The target is the broad specificity phosphatase PhoE from Aquamicrobium, or possibly one domain of it. The binder is a nanobody, and its site combines a hydrophobic helical surface, an adjoining loop and several arginines.

Target sequence: MEQKSLSQAQRLATQIPDADRVWHGPELMVLETANALGLKGEPVAALADQNFGLWAGRRLAELDPAELAAWMSDPDVAPHGGETLNDLRRRIAAFLKENLGLSGHTLAITHPAVIRAAVCEVLGAPSQAFRAVDVQPLSLTHFTSDGRRWALRMVSR

Starting nanobody: ELQLVESGGGLVQAGGSLTVSCAASGFIDDDWTMGWSRQAPGKERELVAAINSNGKTSYADTVKGRFTISRDNAKNTLYLQMNSLKPEDTAMYYCAKLDLDGNDFSEYWGQGTQVTVSG

Structure prediction before any mutation:
Amino acid sequence: MEQKSLSQAQRLATQIPDADRVWHGPELMVLETANALGLKGEPVAALADQNFGLWAGRRLAELDPAELAAWMSDPDVAPHGGETLNDLRRRIAAFLKENLGLSGHTLAITHPAVIRAAVCEVLGAPSQAFRAVDVQPLSLTHFTSDGRRWALRMVSR
Amino acid sequence: ELQLVESGGGLVQAGGSLTVSCAASGFIDDDWTMGWSRQAPGKERELVAAINSNGKTSYADTVKGRFTISRDNAKNTLYLQMNSLKPEDTAMYYCAKLDLDGNDFSEYWGQGTQVTVSG
């Protein structure tokens, strides 16, 4: 973790309210994030990053512009062979539905793509909104459930 | 800090030609993909042309053969030459740069330049 990122993690750690449970994606990066925040949680497969198949680890210049164009315009294609955007949205929709009745405060440590998908699903937003959701590193996104529906909660400070 | 500033839009008659430009400041990476997107009123934003640092290009079917994307590395400027313009090409044209951070794709946009094709 770069020194700036470590400082941001330390400041965030002092601002996180106590949670009844801590979940995280299965990847080493999110486990390292949990550790930097002083948190011990359970891995949850549904919180995994989007599967980018053959594009994982590649540079932009190594990606075919035609495949990039298809990826950017059609939520049902996966030129990389992994998850389409709609595959990811279905996975996250199922996760949200399964947890509608969960009581208490849950902290989930995950990836920007997962957060974007959750926001889009909660709002009923079309695929274009995915790119309009800007998820900063180590940011907090709040959702609430009344047992029937999820809501995106706008929190000041 | 990356800034993208488009220029060269305007009103043109059907069948005419127009070139739009995008000046990029703060761009120093050797591994890049840039492009032009457009959005007409009431329609979704569409990526119409892209070019990467290896010079490979891609075009949407709706503009292929009529539009040419190019980049002048010395001027750090991206161009879109638009020929045989049609009324359906009327849109706000945005210069875009794609970033890839791990597995997270994000786009950077300029403020756009309006192209209006009257028929």

Numbering is sequential along each chain and follows no antibody scheme. The structures, like every gain, loss or neutral effect, are computed rather than measured.

At the start, the binder's CDR1 lies against target Arg59, Leu60 and Leu68, and CDR2 gathers around target Pro65. CDR3 covers target Phe52, Trp55, Leu60, Leu68 and Met72 and forms salt bridges with target Arg116 and Arg131. All mutations are in the binder, and the starting design is the first running best.

## Trial 1: positions 58 and 100

Ser58 to Pro in CDR2 and Leu100 to Arg in CDR3 together have a negative predicted effect. Beforehand, the serine rests on target Pro65 and Ala66, and the leucine on target Leu60. The variant cannot be placed reliably, so its contacts are unknown. Proline restricts the backbone and may distort CDR2, but this trial does not separate the two mutations.

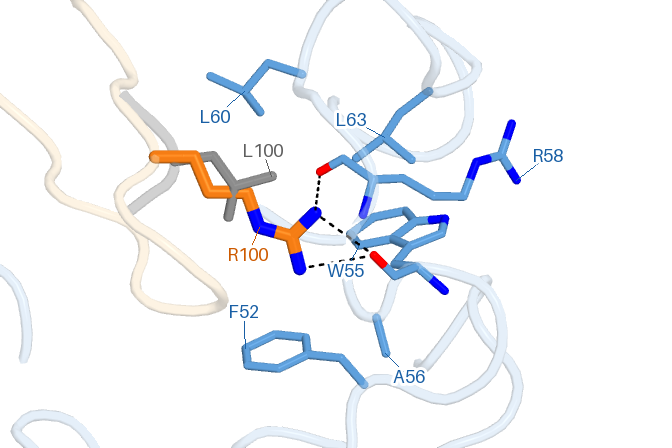
Leu100 to Arg near target Trp55, Arg58 and Leu60, with the old side chain gray, the new one orange and target residues blue. Only one of the repeated predictions is pictured each time, with dashes for its possible hydrogen bonds; the text counts only contacts that most of the models share.

## Trial 2: position 56

For Lys56 to Ser in CDR2, the predicted effect is negative. The lysine forms a salt bridge with target Asp64 and lies against target Pro65. Serine has neither the charge nor the reach, which probably accounts for the loss, although there is no dependable model of the new complex.

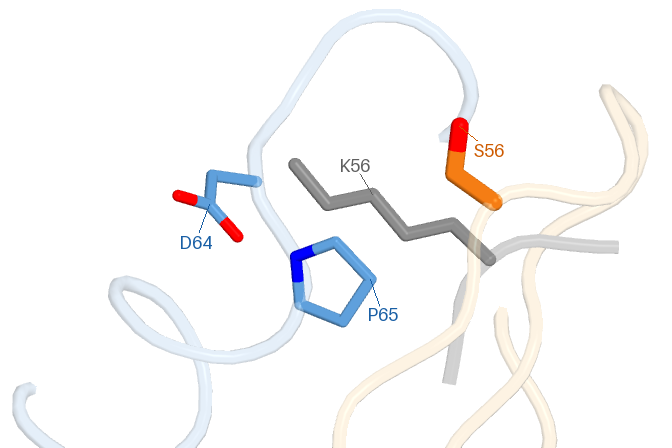
Lys56 to Ser beside target Asp64 and Pro65.

## Trial 3: position 107

Glu107 to Lys in CDR3 has a negative predicted effect. In the starting design, the glutamate touches target Met72 and makes a salt bridge with target Arg131. The variant's position is uncertain, but reversing the charge plausibly turns that attraction into repulsion. The start remains the running best.

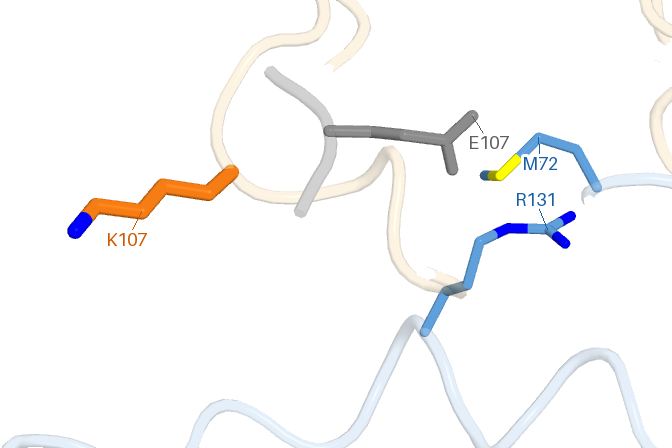
Glu107 to Lys, overlaid on the earlier design's pose, with target Met72 and Arg131.

## Trial 4: positions 99 and 100

Asp99 to Tyr and Leu100 to Arg, both in CDR3, give a positive predicted effect and are carried into the new running best. Position 99 only grazes target Leu60 before and after. Position 100 trades hydrophobic contact with that leucine for hydrogen bonds to the backbone of target Trp55 and Arg58.

Arginine's long side chain ends in several hydrogen bond donors, which suit a loop's exposed carbonyls. That makes it the likelier contributor, though the mutations are not isolated here.

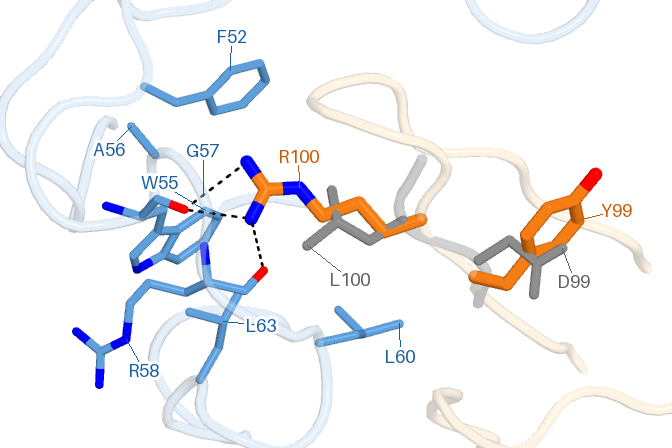
Leu100 to Arg and Asp99 to Tyr, with target Trp55, Arg58 and Leu60.

## Trial 5: position 58

With Ser58 to Asp, the predicted effect is neutral, and the serine stays. In the running best it only brushes target Pro65 and Ala66, as does the aspartate, so the added charge seems to have little to act on. Binder Asn103 gains a hydrogen bond to the backbone of target Gly57, without an evident net benefit.

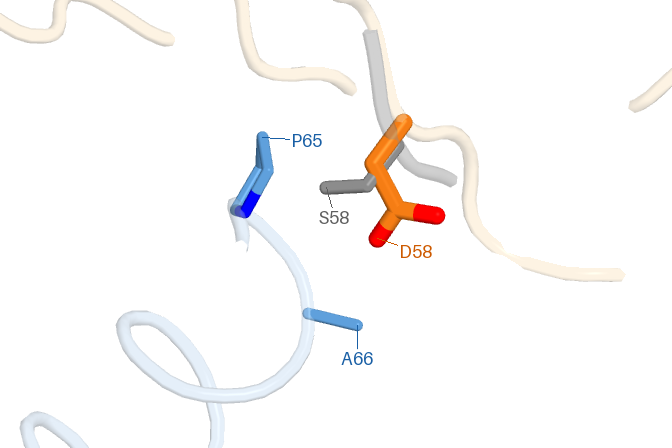
Ser58 to Asp next to target Pro65 and Ala66.

## Trial 6: position 57

Thr57 to Ser in CDR2 leaves the prediction essentially unchanged and is not kept. Neither residue makes lasting contact with the target, which may be why removing a methyl group matters so little. Elsewhere, binder Thr33 picks up contact with target Leu68.

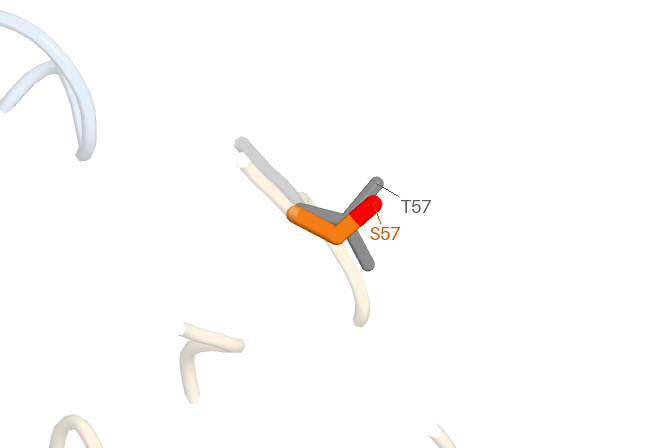
Thr57 to Ser, with no target residue near enough to draw.

## Trial 7: positions 56 and 105

Combining Lys56 to Asp in CDR2 with Phe105 to Asn in CDR3 has a strongly negative predicted effect. In the running best, the lysine leans on target Pro65, while the phenylalanine sits among target Phe52, Trp55, Leu60 and Trp71.

No reliable arrangement emerges for the variant. A small polar amide would probably fill that hydrophobic cluster poorly, and the new aspartate could be repelled by target Asp64. Either or both may be responsible.

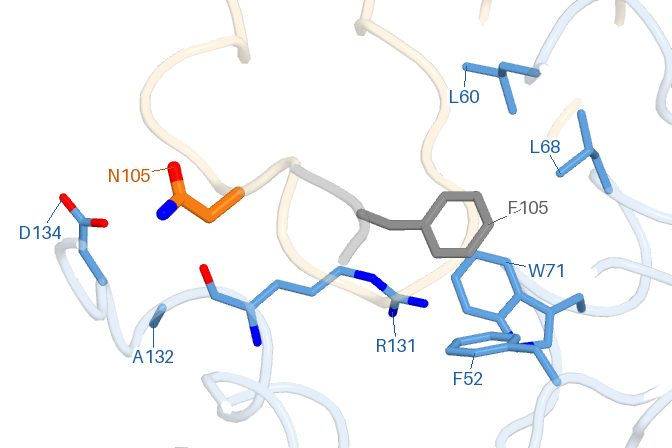
Phe105 to Asn, overlaid on the earlier design's pose, among target Phe52, Leu60, Leu68 and Trp71.

## Trial 8: position 98

The predicted effect of Leu98 to Tyr in CDR3 is positive, and this variant becomes the running best. The leucine contacts target Leu60, Leu68 and Met72, whereas the tyrosine keeps only the latter two.

Around it, binder Thr33 gains contact with target Pro65 and Leu68, and binder Phe105 reaches target Leu63, while binder Glu107 loses contact with target Arg131. The larger ring may help by settling neighboring side chains against the hydrophobic surface.

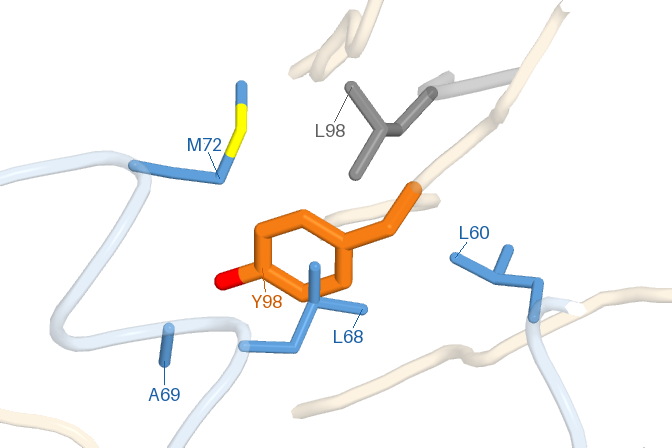
Leu98 to Tyr with target Leu60, Leu68, Ala69 and Met72.

## Trial 9: position 107

Glu107 to Lys, made on the current running best, has a neutral predicted effect and is not retained. Both side chains lie against target Met72, presumably through their aliphatic portions. Unlike in trial 3, the glutamate has no salt bridge with target Arg131 to lose, which may explain why the same charge reversal is now tolerated.

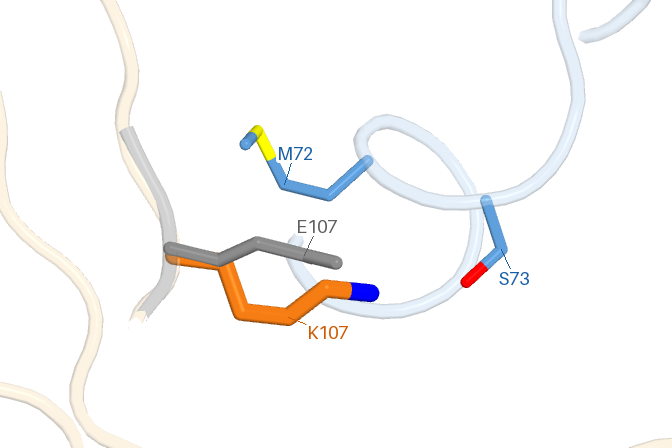
Glu107 to Lys near target Met72 and Ser73.

## Trial 10: positions 33 and 100

Thr33 to Tyr in CDR1 is paired with Arg100 to Trp, and the predicted effect is negative. The tyrosine retains the threonine's contacts with target Leu60, Pro65 and Leu68 and adds a hydrogen bond to the proline's backbone. The tryptophan spreads over target Phe52, Trp55, Leu60 and Leu63, keeping the hydrogen bond to the backbone of target Arg58 but losing the one to Trp55.

Elsewhere some contacts form, but binder Asn52 lets go of target Ala61, and binder Tyr98 of target Leu68. Two bulky rings may gain their contacts at their neighbors' expense, though neither can be blamed alone.

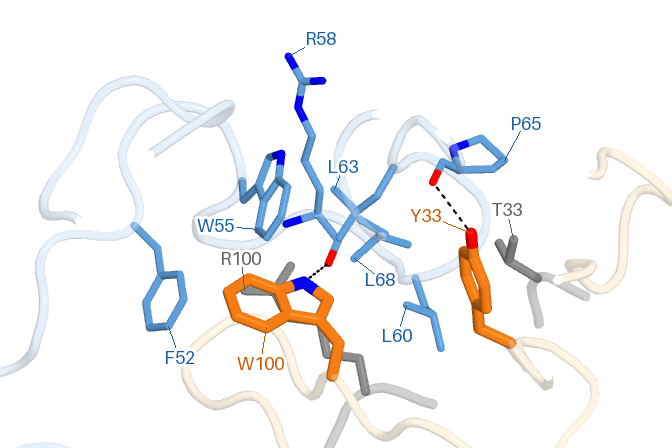
Arg100 to Trp and Thr33 to Tyr, with target Phe52, Trp55, Arg58, Pro65 and Leu68.

## Trial 11: positions 33 and 105

Together, Thr33 to Met and Phe105 to Glu produce a negative predicted effect. Of the threonine's three partners, the methionine keeps only target Leu68. The glutamate still touches target Phe52 and Trp71, hydrogen bonds to the latter and forms a salt bridge with target Arg131. However, it gives up the phenylalanine's contacts with target Trp55, Leu60, Leu63, Leu68 and Met72. The new polar bonds may not repay so much lost hydrophobic packing, but this pair alone cannot assign the cause.

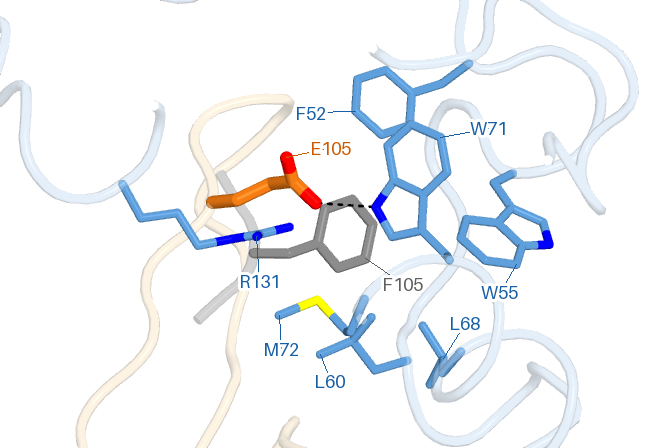
Phe105 to Glu among target Phe52, Trp55, Trp71 and Arg131.

## Trial 12: position 100

For Arg100 to Thr alone, the predicted effect is negative. The arginine hydrogen bonds to the backbone of target Trp55 and Arg58 and lies along target Leu60, while the threonine scarcely reaches that leucine. Binder Asn103 also loses contact with target Phe52. Threonine appears too short to tie CDR3 to the target loop in the same way.

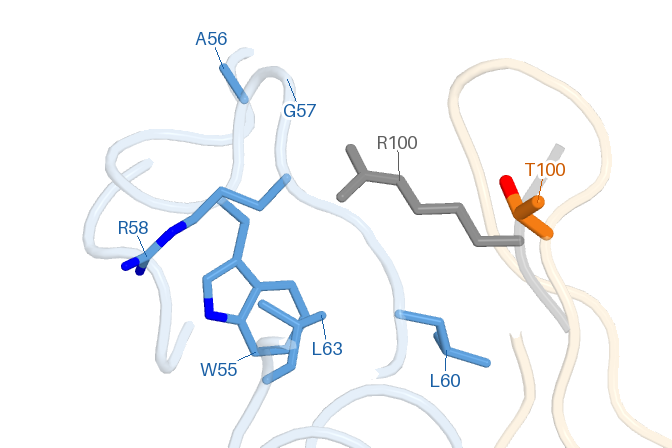
Arg100 to Thr beside target Trp55, Gly57, Arg58 and Leu60.

## Trial 13: position 99

Tyr99 to Glu is neutral in its predicted effect, so the tyrosine remains. Both residues merely skim target Leu60, and binder Phe105 loses contact with target Leu63 at no clear cost. Tolerance of an acid here suggests that the gain in trial 4 owes more to binder Arg100 than to replacing Asp99.

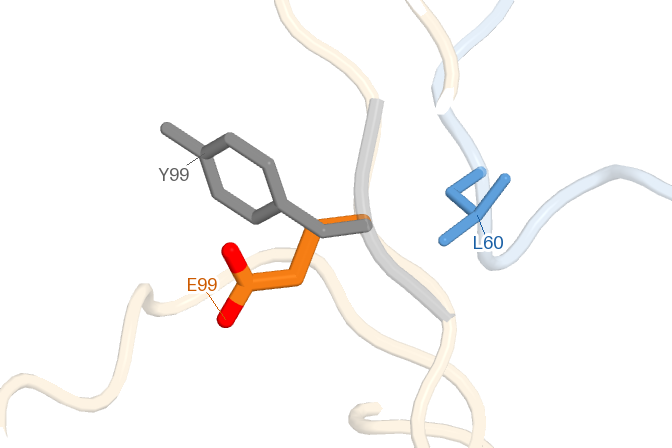
Tyr99 to Glu near target Leu60.

## Trial 14: position 33

On its own, Thr33 to Met has a positive predicted effect and joins the running best. The methionine keeps contact with target Pro65 and Leu68 but not Leu60, and its flexible nonpolar chain plausibly suits this helical patch.

CDR3 contacts change too. Binder Asp101 takes over the salt bridge to target Arg116 from binder Asp104, which now touches target Phe52 and hydrogen bonds to target Trp71. Binder Arg100 loses its links to target Trp55 and Leu60. The gain may therefore be partly indirect, and it points to Phe105 to Glu as the likely liability in trial 11.

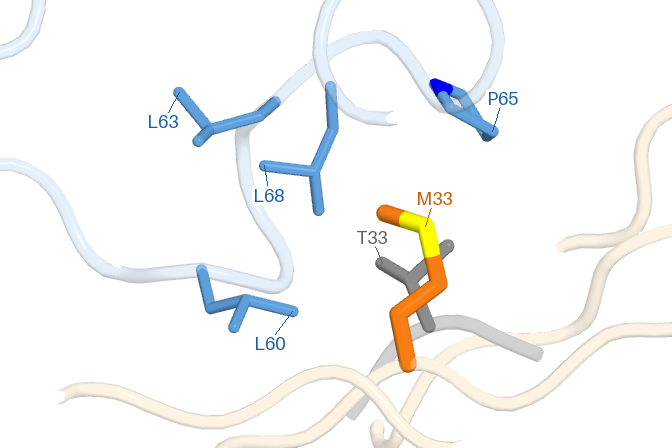
Thr33 to Met with target Leu60, Leu63, Pro65 and Leu68.

## Trial 15: position 107

In this background, Glu107 to Lys has no appreciable predicted effect and is not carried forward. The glutamate rests on target Met72, which the lysine only grazes. In CDR2, Asn54 and Lys56 gain contact with target Ala61 and Pro65 respectively, while binder Ala50 leaves that proline. As in trial 9, no salt bridge is at stake at position 107.

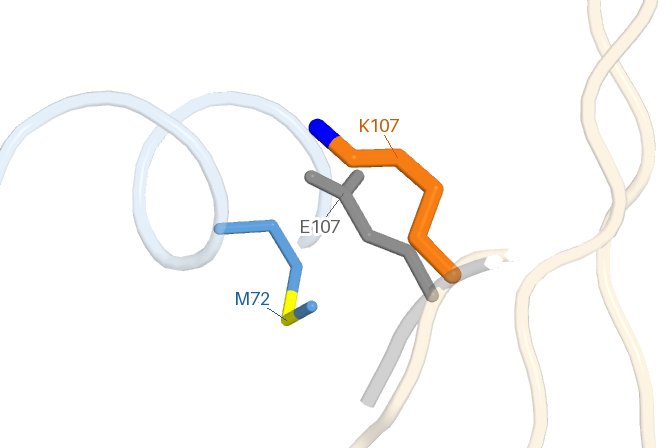
Glu107 to Lys beside target Met72.

## Trial 16: position 100

Arg100 to Gln has a large negative predicted effect. The glutamine preserves the hydrogen bond to the backbone of target Arg58, adds one to that of target Leu60 and contacts target Arg59 and Leu60, so its own interactions do not explain the drop.

Elsewhere, binder Met33 and CDR2 gain contacts, but binder Asp30, Tyr98 and Asp101 lose theirs with target Arg59, Met72 and Arg116 respectively. Arginine's length or charge may help maintain that wider arrangement.

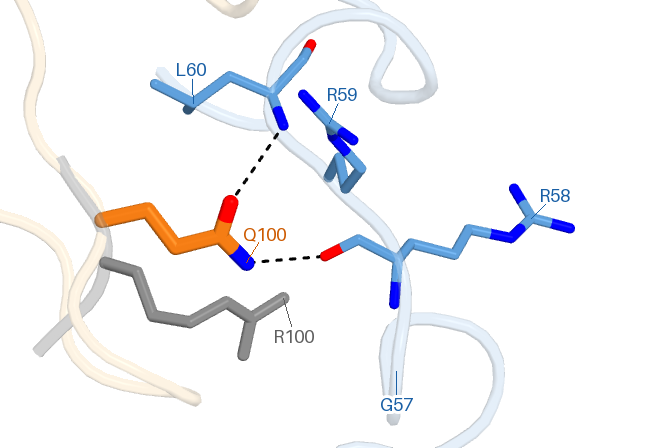
Arg100 to Gln with target Gly57, Arg58, Arg59 and Leu60.

## Trial 17: positions 98 and 100

When Tyr98 to Ile accompanies Arg100 to Asn, the predicted effect is strongly negative. The isoleucine adds target Leu60 and Trp71 to the tyrosine's partners, Leu68 and Met72, but the asparagine loses the hydrogen bond to target Arg58.

The binder also shifts. Its Asp31 loses a salt bridge with target Arg59, and like charges approach each other: binder Arg45 with target Arg131, and binder Asp104 with target Asp49. These changes probably outweigh the added packing, though each mutation's share is unknown.

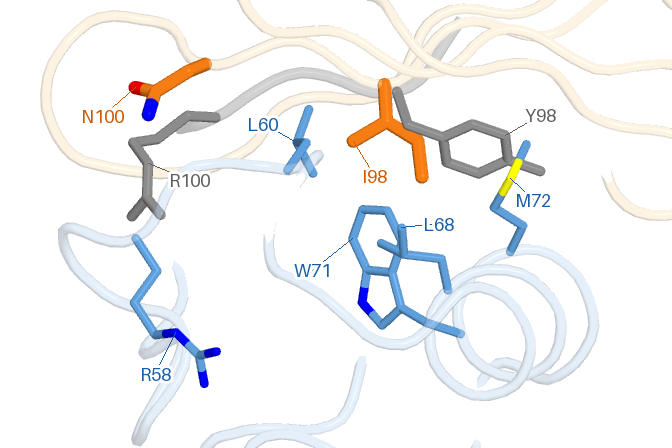
Tyr98 to Ile and Arg100 to Asn, with the old binder overlaid on the new pose, near target Arg58, Leu60, Leu68, Trp71 and Met72.

## The overall best design

The best design comes from trial 14 and carries Thr33 to Met, Leu98 to Tyr, Asp99 to Tyr and Leu100 to Arg. Their combined predicted effect relative to the start is strongly positive, and the interface is modelled with moderate confidence.

Final nanobody: ELQLVESGGGLVQAGGSLTVSCAASGFIDDDWMMGWSRQAPGKERELVAAINSNGKTSYADTVKGRFTISRDNAKNTLYLQMNSLKPEDTAMYYCAKYYRDGNDFSEYWGQGTQVTVSG

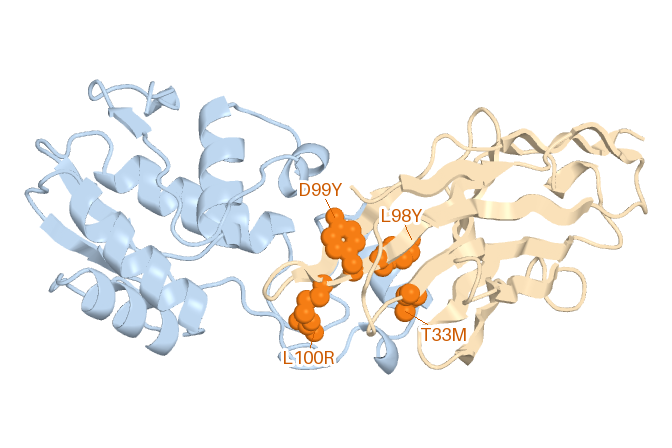
The whole final complex, with the target pale blue, the binder pale orange and side chains that differ from the start as orange spheres.

## What the target wants from a binder

The predictions favor hydrophobic coverage of target Pro65, Leu68 and Met72, supplied by methionine at binder position 33 and tyrosine at 98. They also favor keeping phenylalanine at 105 against target Trp55, Leu60, Leu63 and Leu68, although its replacements appear only in paired mutations. At 100 they prefer arginine, which reaches the backbone of target Arg58.

Around this core, binder Asp31, Asp101 and Asp104 pair with target Arg59, Arg116 and Arg131 in the final model, though none is tested by mutation. Lysine is preferred to serine at binder position 56. Binder positions 57, 58 and 99 tolerate the single mutations tried, and 107 accepts charge reversal where it has no salt bridge.

The predictions argue against shorter polar residues at 100, polar replacements at 105, bulky rings at both 33 and 100, and removing a charge engaged in a salt bridge. They do not reliably reward extra local contacts when the rest of the interface gives up its own.